Biochemist: The target is a flagella cluster protein, or possibly one domain of it: METLGDGDGPIDVHDYRHGLKLLKETRETSHWANKRGYACPACGKPFEQLFISEKTDNTFTPSSVTPFCIRHEPDRILMFRH

Our starting binder is an antibody Fv, numbered sequentially along each chain: VH: QVQLVQSGAEVKKPGSSVKVSCKASGYTFTGYEMHWVRQAPGQGLEWIGYIYLKHGYTEYNQKFKDKATITADESTNTAYMELSSLRSEDTAVYYCARESYSDSYWGQGTLVTVSS VL: DIQMTQSPSTLSASVGDRVTITCSASSSILAVHWYQQKPGKAPKLLIYTTDNLASGVPARFSGSGSGTEFTLTISSLQPDDFATYYCHQDFTPHSTFGQGTKVEVK

The predicted pose of the binder on its target:
């Protein structure tokens, strides 16, 4: 099972583009489905969706008790929904 | 604007091979999957496989693993699909299609006819 | 691999009818896309990710569903809508199409 990313550096989703399906995109955000079962870099478990945002403020409405993980990079956040 | 232009129709004998091309323009060729889909006369759409050039990945429908070989040439922005050991059942229109999100981009199709 | 099964295979309808096509997946999938195809032409995307209209697609088309069951609806069939319709998924490494539904003149 492959982990998304390769360590401490920012994650380049284009290195994983063959295993991520774009679901929605705006100027500053994108949502991706996990086609290949990549492991979350934060918890090591497979994630279902990845949200990436360059926005300063982000609002999340929980729809389940399933945990999510947040990775904070210099210019954006990545949120992994499990 | 995105365009996918395929090579012309082919008539082939059983046992031979054919290589269909798909020339892409209007986008960064290596940044998207290029898929191949076939449609036999009067039949539905059947996914064959794709290539993603950034890391050289290919993926194939199990049915076509020993039939089709998908390649591409970055210098000409052209994807290729080669079909080997052709049989009459391989007679179909073959489409290239770029992966899409809110729009789809398909080539015009290439008819491959396999007959004695 | 995910098998996609459409129902019905063929549908006879008149202009003005409400048309419903269903797509069943062999296991739970995130979403489906719907394509329209006319003879001699490449497929045209109508609906992406279950319920989003593609650019230039009339509002009479809509999609819904989740899990294993998905639906394409044409609220009032127009002459231009006689065609074959395919559901499609590409949320797993192996993309799959349904077998198609032909909508023809009654």
């Amino acid at each position: 099972m492959e982990t998304l990313g390769d360590g401490d550096g920012p994650i380049d989703v284009h290195d994983y583009r063959h295993g991520l399906k774009l679901l929605k995109e705006t100027r500053e955000t994108s949502h991706w489905a996990n086609k290949r079962g990549y492991a979350c870099p934060a918890c090591g478990k497979p994630f279902e969706q990845l949200f990436i945002s360059e926005k300063t403020d982000n609002t999340f409405t929980p729809s389940s008790v399933t945990p999510f993980c947040i990775r904070h990079e210099p210019d954006r956040i990545l949120m992994f929904r499990h | 604007q995105v365009q996918l232009v395929q090579s012309g129709a082919e008539v082939k004998k059983p046992g031979s091979s054919v290589k269909v091309s798909c020339k892409a323009s209007g986008y960064t060729f290596t940044g998207y999957e290029m898929h191949w889909v076939r449609q036999a006369p009067g039949q539905g759409l059947e996914w064959i496989g794709y290539i993603y050039l950034k890391h050289g990945y290919t993926e194939y429908n199990q049915k076509f693993k020993d039939k089709a070989t998908i390649t591409a040439d970055e210098s000409t922005n052209t994807a290729y699909m080669e079909l080997s050991s052709l049989r009459s059942e391989d007679t179909a229109v073959y489409y290239c299609a770029r992966e899409s999100y809110s729009d789809s981009y398909w080539g015009q199709g290439t008819l491959v006819t396999v007959s004695s | 691999d995910i098998q996609m099964t459409q129902s019905p295979s063929t549908l006879s309808a008149s202009v003005g009818d409400r048309v419903t096509i269903t797509c069943s997946a062999s296991s739970s999938i995130l979403a489906v896309h719907w394509y329209q195809q006319k003879p001699g032409k490449a497929p045209k995307l109508l609906i992406y990710t279950t319920d989003n209209l593609a650019s230039g697609v009339p509002a009479r088309f809509s999609g819904s569903g989740s899990g294993t069951e998905f639906t394409l609806t044409i609220s009032s069939l127009q002459p231009d809508d006689f065609a074959t319709y395919y559901c499609h998924q590409d949320f797993t490494p192996h993309s799959t199409f349904g077998q198609g539904t032909k909508v023809e003149v009654k």

Where is the site?

Structural biologist: It spans the target's helical His14 and Asp15, a strand from Lys21 to Glu25, and loop residues Asp12, Arg17, His18, Lys35 and Arg36. Every structure and binding outcome here is computed, not measured.

Biochemist: Heavy Tyr50 hydrogen-bonds to target Arg36, and light Thr92 grazes target Lys35. Could heavy Y50N + light T92D cost the binder some grip?

Structural biologist: Yes, the predicted grip loosens greatly, and no reliable pose emerges. Asparagine may be too short to replace the tyrosine, though either edit could be responsible.

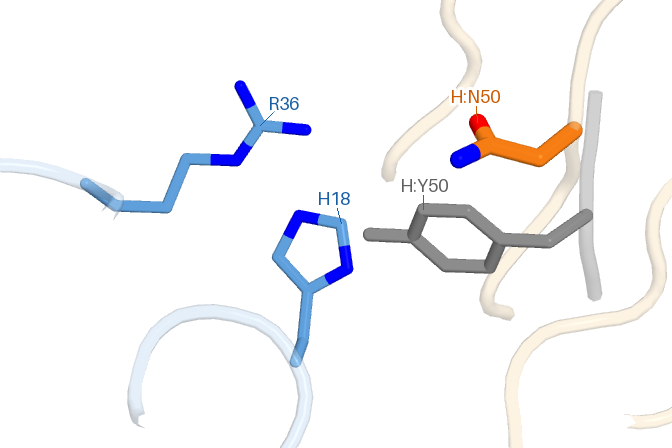
Heavy Y50N near target His18 and Arg36, with the old side chain gray, the new one orange and the target blue. Each close-up shows one of several predicted models, with close polar atoms joined by dashes; the discussion ignores those that don't recur across predictions.

Biochemist: Heavy Tyr57 rests on target His18, and heavy Glu99 forms a salt bridge with target Arg17. True or false: heavy Y57H + E99R would outperform the start.

Structural biologist: False, it is predicted to underperform badly, with no dependable pose. Putting arginine opposite Arg17 plausibly turns attraction into repulsion.

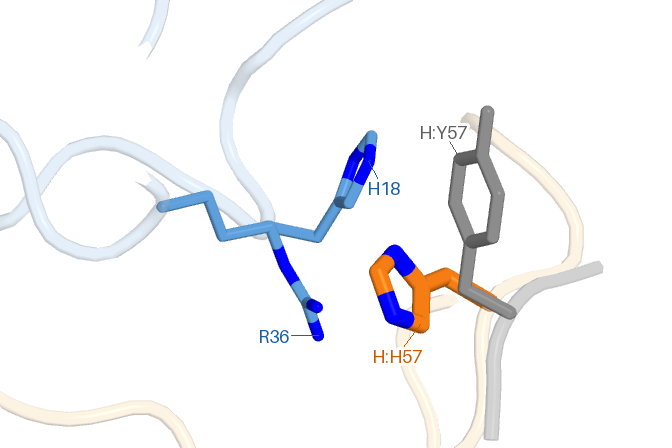
Heavy Y57H, overlaid on the earlier pose, with target His18 and Arg36.

Biochemist: Heavy Tyr101 lies along target Leu22 to Lys24 and hydrogen-bonds to Glu25's backbone. Light Asp90 pairs with target Lys21. Is binding worse or better with heavy Y101F + light D90S?

Structural biologist: Much worse, the predictions say, and the pose is uncertain. Losing both a hydroxyl and a charge may loosen the hold on that strand.

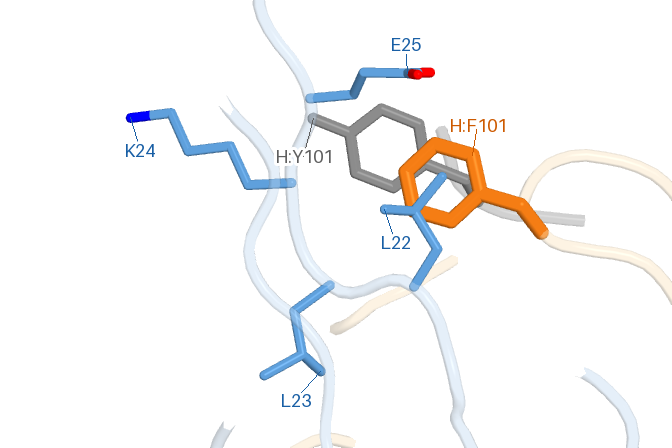
Heavy Y101F beside target Leu22 to Glu25.

Biochemist: Heavy Lys54 touches target His14 and salt-bridges Asp12 and Asp15, while heavy Tyr50 bonds to target Arg36. Would heavy Y50W + K54Y bind any differently?

Structural biologist: Yes, more strongly in the model, so both edits stay. Trp50 packs against target His18 and Tyr54 against His14, while heavy Glu33 switches from target Lys35 to Arg17. Aromatic packing on the histidines may outweigh the lost polar contacts.

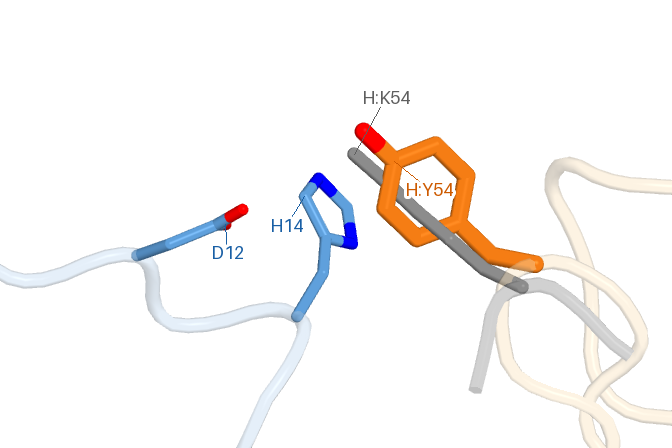
Heavy K54Y with target Asp12 and His14, the old binder overlaid on the new pose.

Biochemist: Light Leu30 contacts target Leu23, and light Thr92 skims target Lys35. Is light L30T + T92K favourable or unfavourable?

Structural biologist: Strongly unfavourable, as computed, with no trustworthy pose. Threonine offers Leu23 less hydrophobic surface, and the new lysine may repel Lys35.

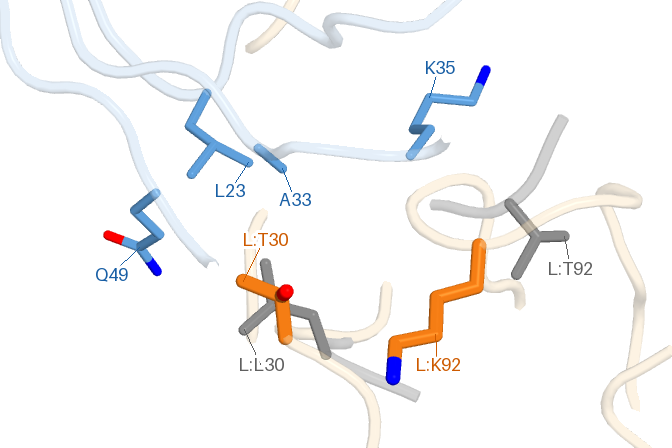
Light L30T + T92K with target Leu23, Ala33, Lys35 and Gln49.

Biochemist: Heavy His55 touches target His14 and hydrogen-bonds to Asp15, and heavy Tyr101 lines the strand. Could heavy H55D + Y101K weaken the hold?

Structural biologist: Yes, the modelled hold weakens sharply, and the binder finds no clear placement. Both edits may bring like charges together, near target Asp15 and Lys24 respectively.

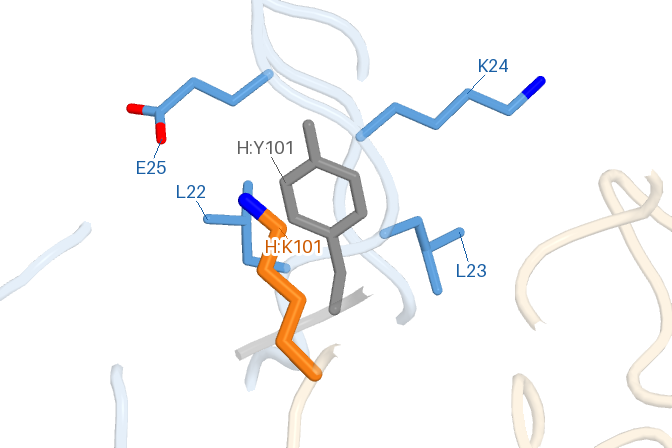
Heavy Y101K beside target Leu22 to Glu25.

Biochemist: Heavy Glu59 salt-bridges target Arg36, and light Pro93 sits against target Lys35 and Arg36. True or false: heavy E59S + light P93V would beat the best design so far.

Structural biologist: False, it is expected to fall far short. Val93 keeps proline's partners, but Ser59 only brushes target His18. I suspect the missing salt bridge, although proline's rigidity could also matter.

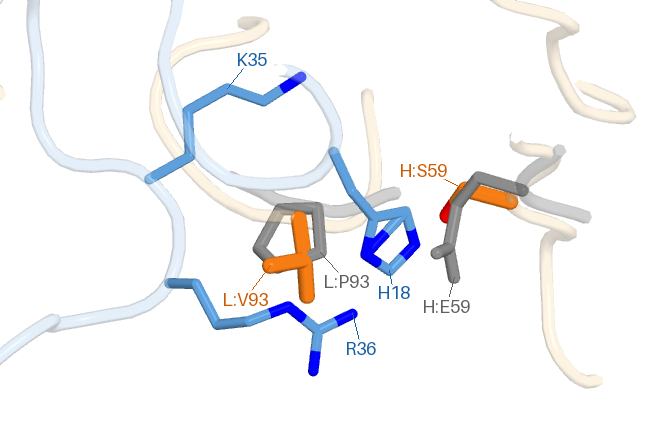
Heavy E59S + light P93V with target His18, Lys35 and Arg36.

Biochemist: Heavy Gly31 has no steady contact, while heavy His55 meets target His14 and Asp15. Does binding get worse or better with heavy G31S + H55K?

Structural biologist: Better, by prediction, and both are carried forward. Ser31 makes no steady contact either, but Lys55 salt-bridges target Asp12 and Asp15, probably restoring the charge pairing surrendered at heavy position 54. Heavy Tyr101 also gains packing on target Glu25.

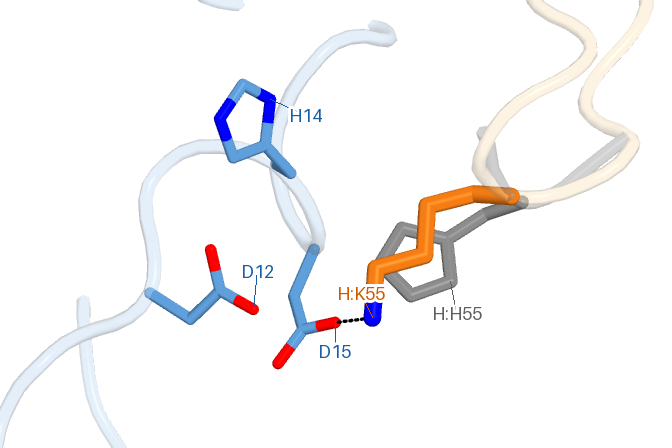
Heavy H55K with target Asp12, His14 and Asp15.

Biochemist: Heavy Tyr57 now packs on target Asp15 and His18 and bonds to Asp15's backbone. Light Asp90 still pairs with target Lys21. Would heavy Y57W + light D90W change binding?

Structural biologist: Yes, it is predicted to be far weaker, without a credible pose. The tryptophans may crowd the interface, and they remove a hydroxyl and a charge.

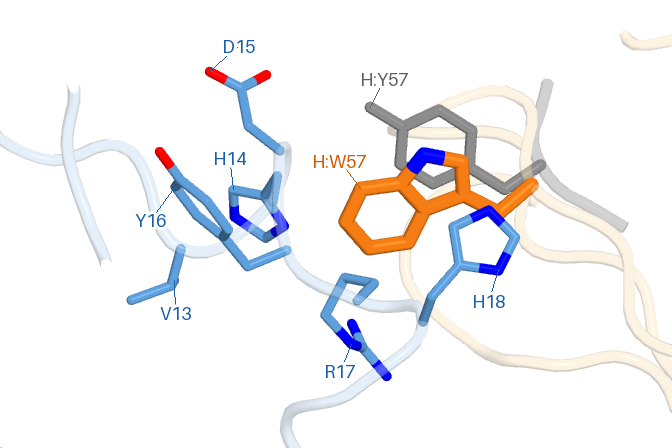
Heavy Y57W, overlaid on the earlier pose, with target Val13 to His18.

Biochemist: Heavy Tyr52 packs against and hydrogen-bonds to target His14 and Arg17, while light Thr92 hardly reaches target Lys35. Is heavy Y52W + light T92I favourable or unfavourable?

Structural biologist: Very unfavourable in the model. Ile92 stays marginal, and Trp52 keeps the packing but loses both hydrogen bonds, suggesting that tyrosine's hydroxyl matters.

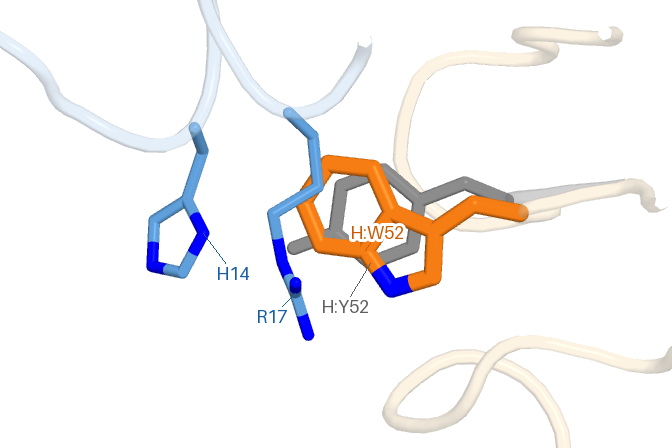
Heavy Y52W with target His14 and Arg17.

Biochemist: Heavy Tyr54 shares target His14 with heavy Tyr52. Could heavy Y52D + Y54N cost some grip?

Structural biologist: Yes, the computed grip loosens. Asn54 bonds to target His14's backbone, but Asp52 scarcely reaches Arg17 and His18, and heavy Glu33 loses its salt bridge to Arg17. Small polar groups apparently cannot replace the two rings.

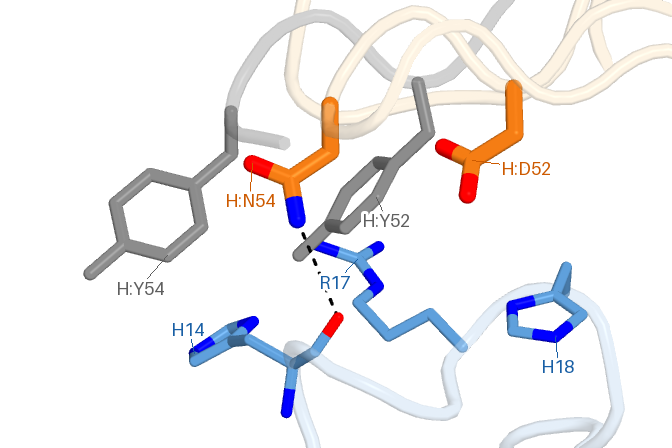
Heavy Y52D + Y54N with target His14, Arg17 and His18.

Biochemist: Heavy Tyr101 covers target Leu22 to Glu25, and light Asp90 holds target Lys21. True or false: heavy Y101H + light D90G would outperform the best design so far.

Structural biologist: False, it should do far worse by prediction, and its pose is unresolved. A smaller ring and a missing salt bridge may leave the strand poorly held.

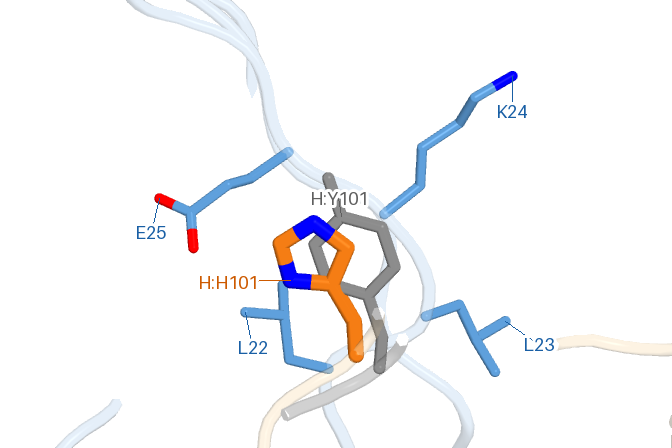
Heavy Y101H beside target Leu22 to Glu25.

Biochemist: Light Phe91 packs on target Lys21 and Leu23, near heavy Tyr101's stretch of strand. Is binding worse or better with heavy Y101H + light F91Y?

Structural biologist: Much worse, as modelled. Tyr91 keeps those contacts and adds target Ala33, but His101 loses its packing and hydrogen bond at target Glu25, perhaps through shorter reach.

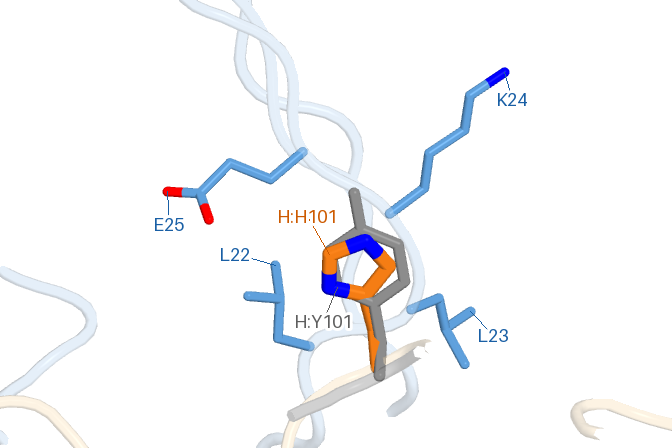
Heavy Y101H with target Leu22, Leu23, Lys24 and Glu25.

Biochemist: Heavy Tyr54 leans on target His14, and heavy Tyr101 spans four strand residues. Would heavy Y54V + Y101S bind any differently?

Structural biologist: Yes, far more weakly in the prediction. Val54 still meets His14, but Ser101 holds only target Leu23, through packing and a backbone hydrogen bond. Reduced strand coverage is the likely cause.

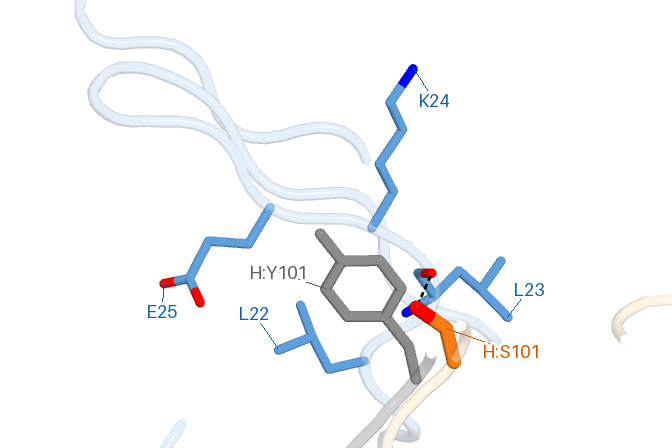
Heavy Y101S beside target Leu22 to Glu25.

Biochemist: Neither heavy Gly56 nor light Ala31 steadily touches the target. Is heavy G56D + light A31G favourable or unfavourable?

Structural biologist: Favourable, as computed, so both are kept. Neither new residue makes a steady contact, so the contacts don't explain the gain.

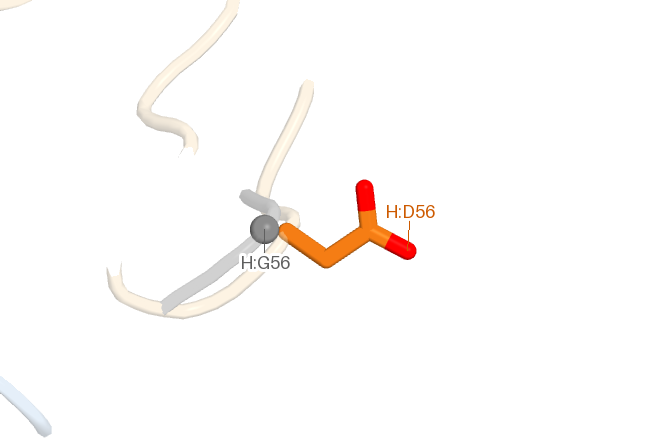
Heavy G56D, with no target residue close enough to draw.

Biochemist: Which design comes out best overall?

Structural biologist: The one with heavy G31S + Y50W + K54Y + H55K + G56D and light A31G: VH: QVQLVQSGAEVKKPGSSVKVSCKASGYTFTSYEMHWVRQAPGQGLEWIGWIYLYKDYTEYNQKFKDKATITADESTNTAYMELSSLRSEDTAVYYCARESYSDSYWGQGTLVTVSS VL: DIQMTQSPSTLSASVGDRVTITCSASSSILGVHWYQQKPGKAPKLLIYTTDNLASGVPARFSGSGSGTEFTLTISSLQPDDFATYYCHQDFTPHSTFGQGTKVEVK

It is predicted to bind far better than the start, with moderate confidence in its interface.

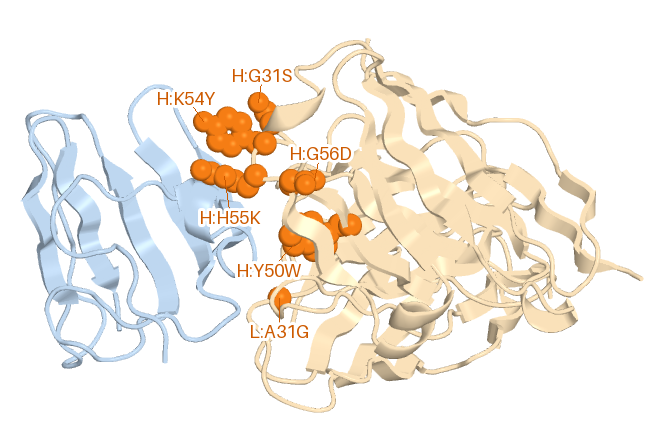
The final complex, with the target pale blue, the binder pale orange and the changed side chains as orange spheres.

Biochemist: So what does this target want from a binder?

Structural biologist: Edits came in pairs, so individual roles are inferred. The predictions favour aromatics around target His14, Arg17 and His18: heavy Trp50, Tyr52, Tyr54 and Tyr57, with hydrogen bonds from Tyr52 and Tyr57. They favour opposite charges too: heavy Lys55 for target Asp15, heavy Glu33 for Arg17, heavy Glu59 for Arg36, and light Asp90 for Lys21.

The target's strand seems to want broad packing from heavy Tyr101, light Leu30 and light Phe91, while light Pro93 covers target Lys35 and Arg36. The predictions argue against facing like charges, shrinking heavy Tyr101, removing light Asp90's charge, or swapping heavy Tyr52 or Tyr57 for tryptophan.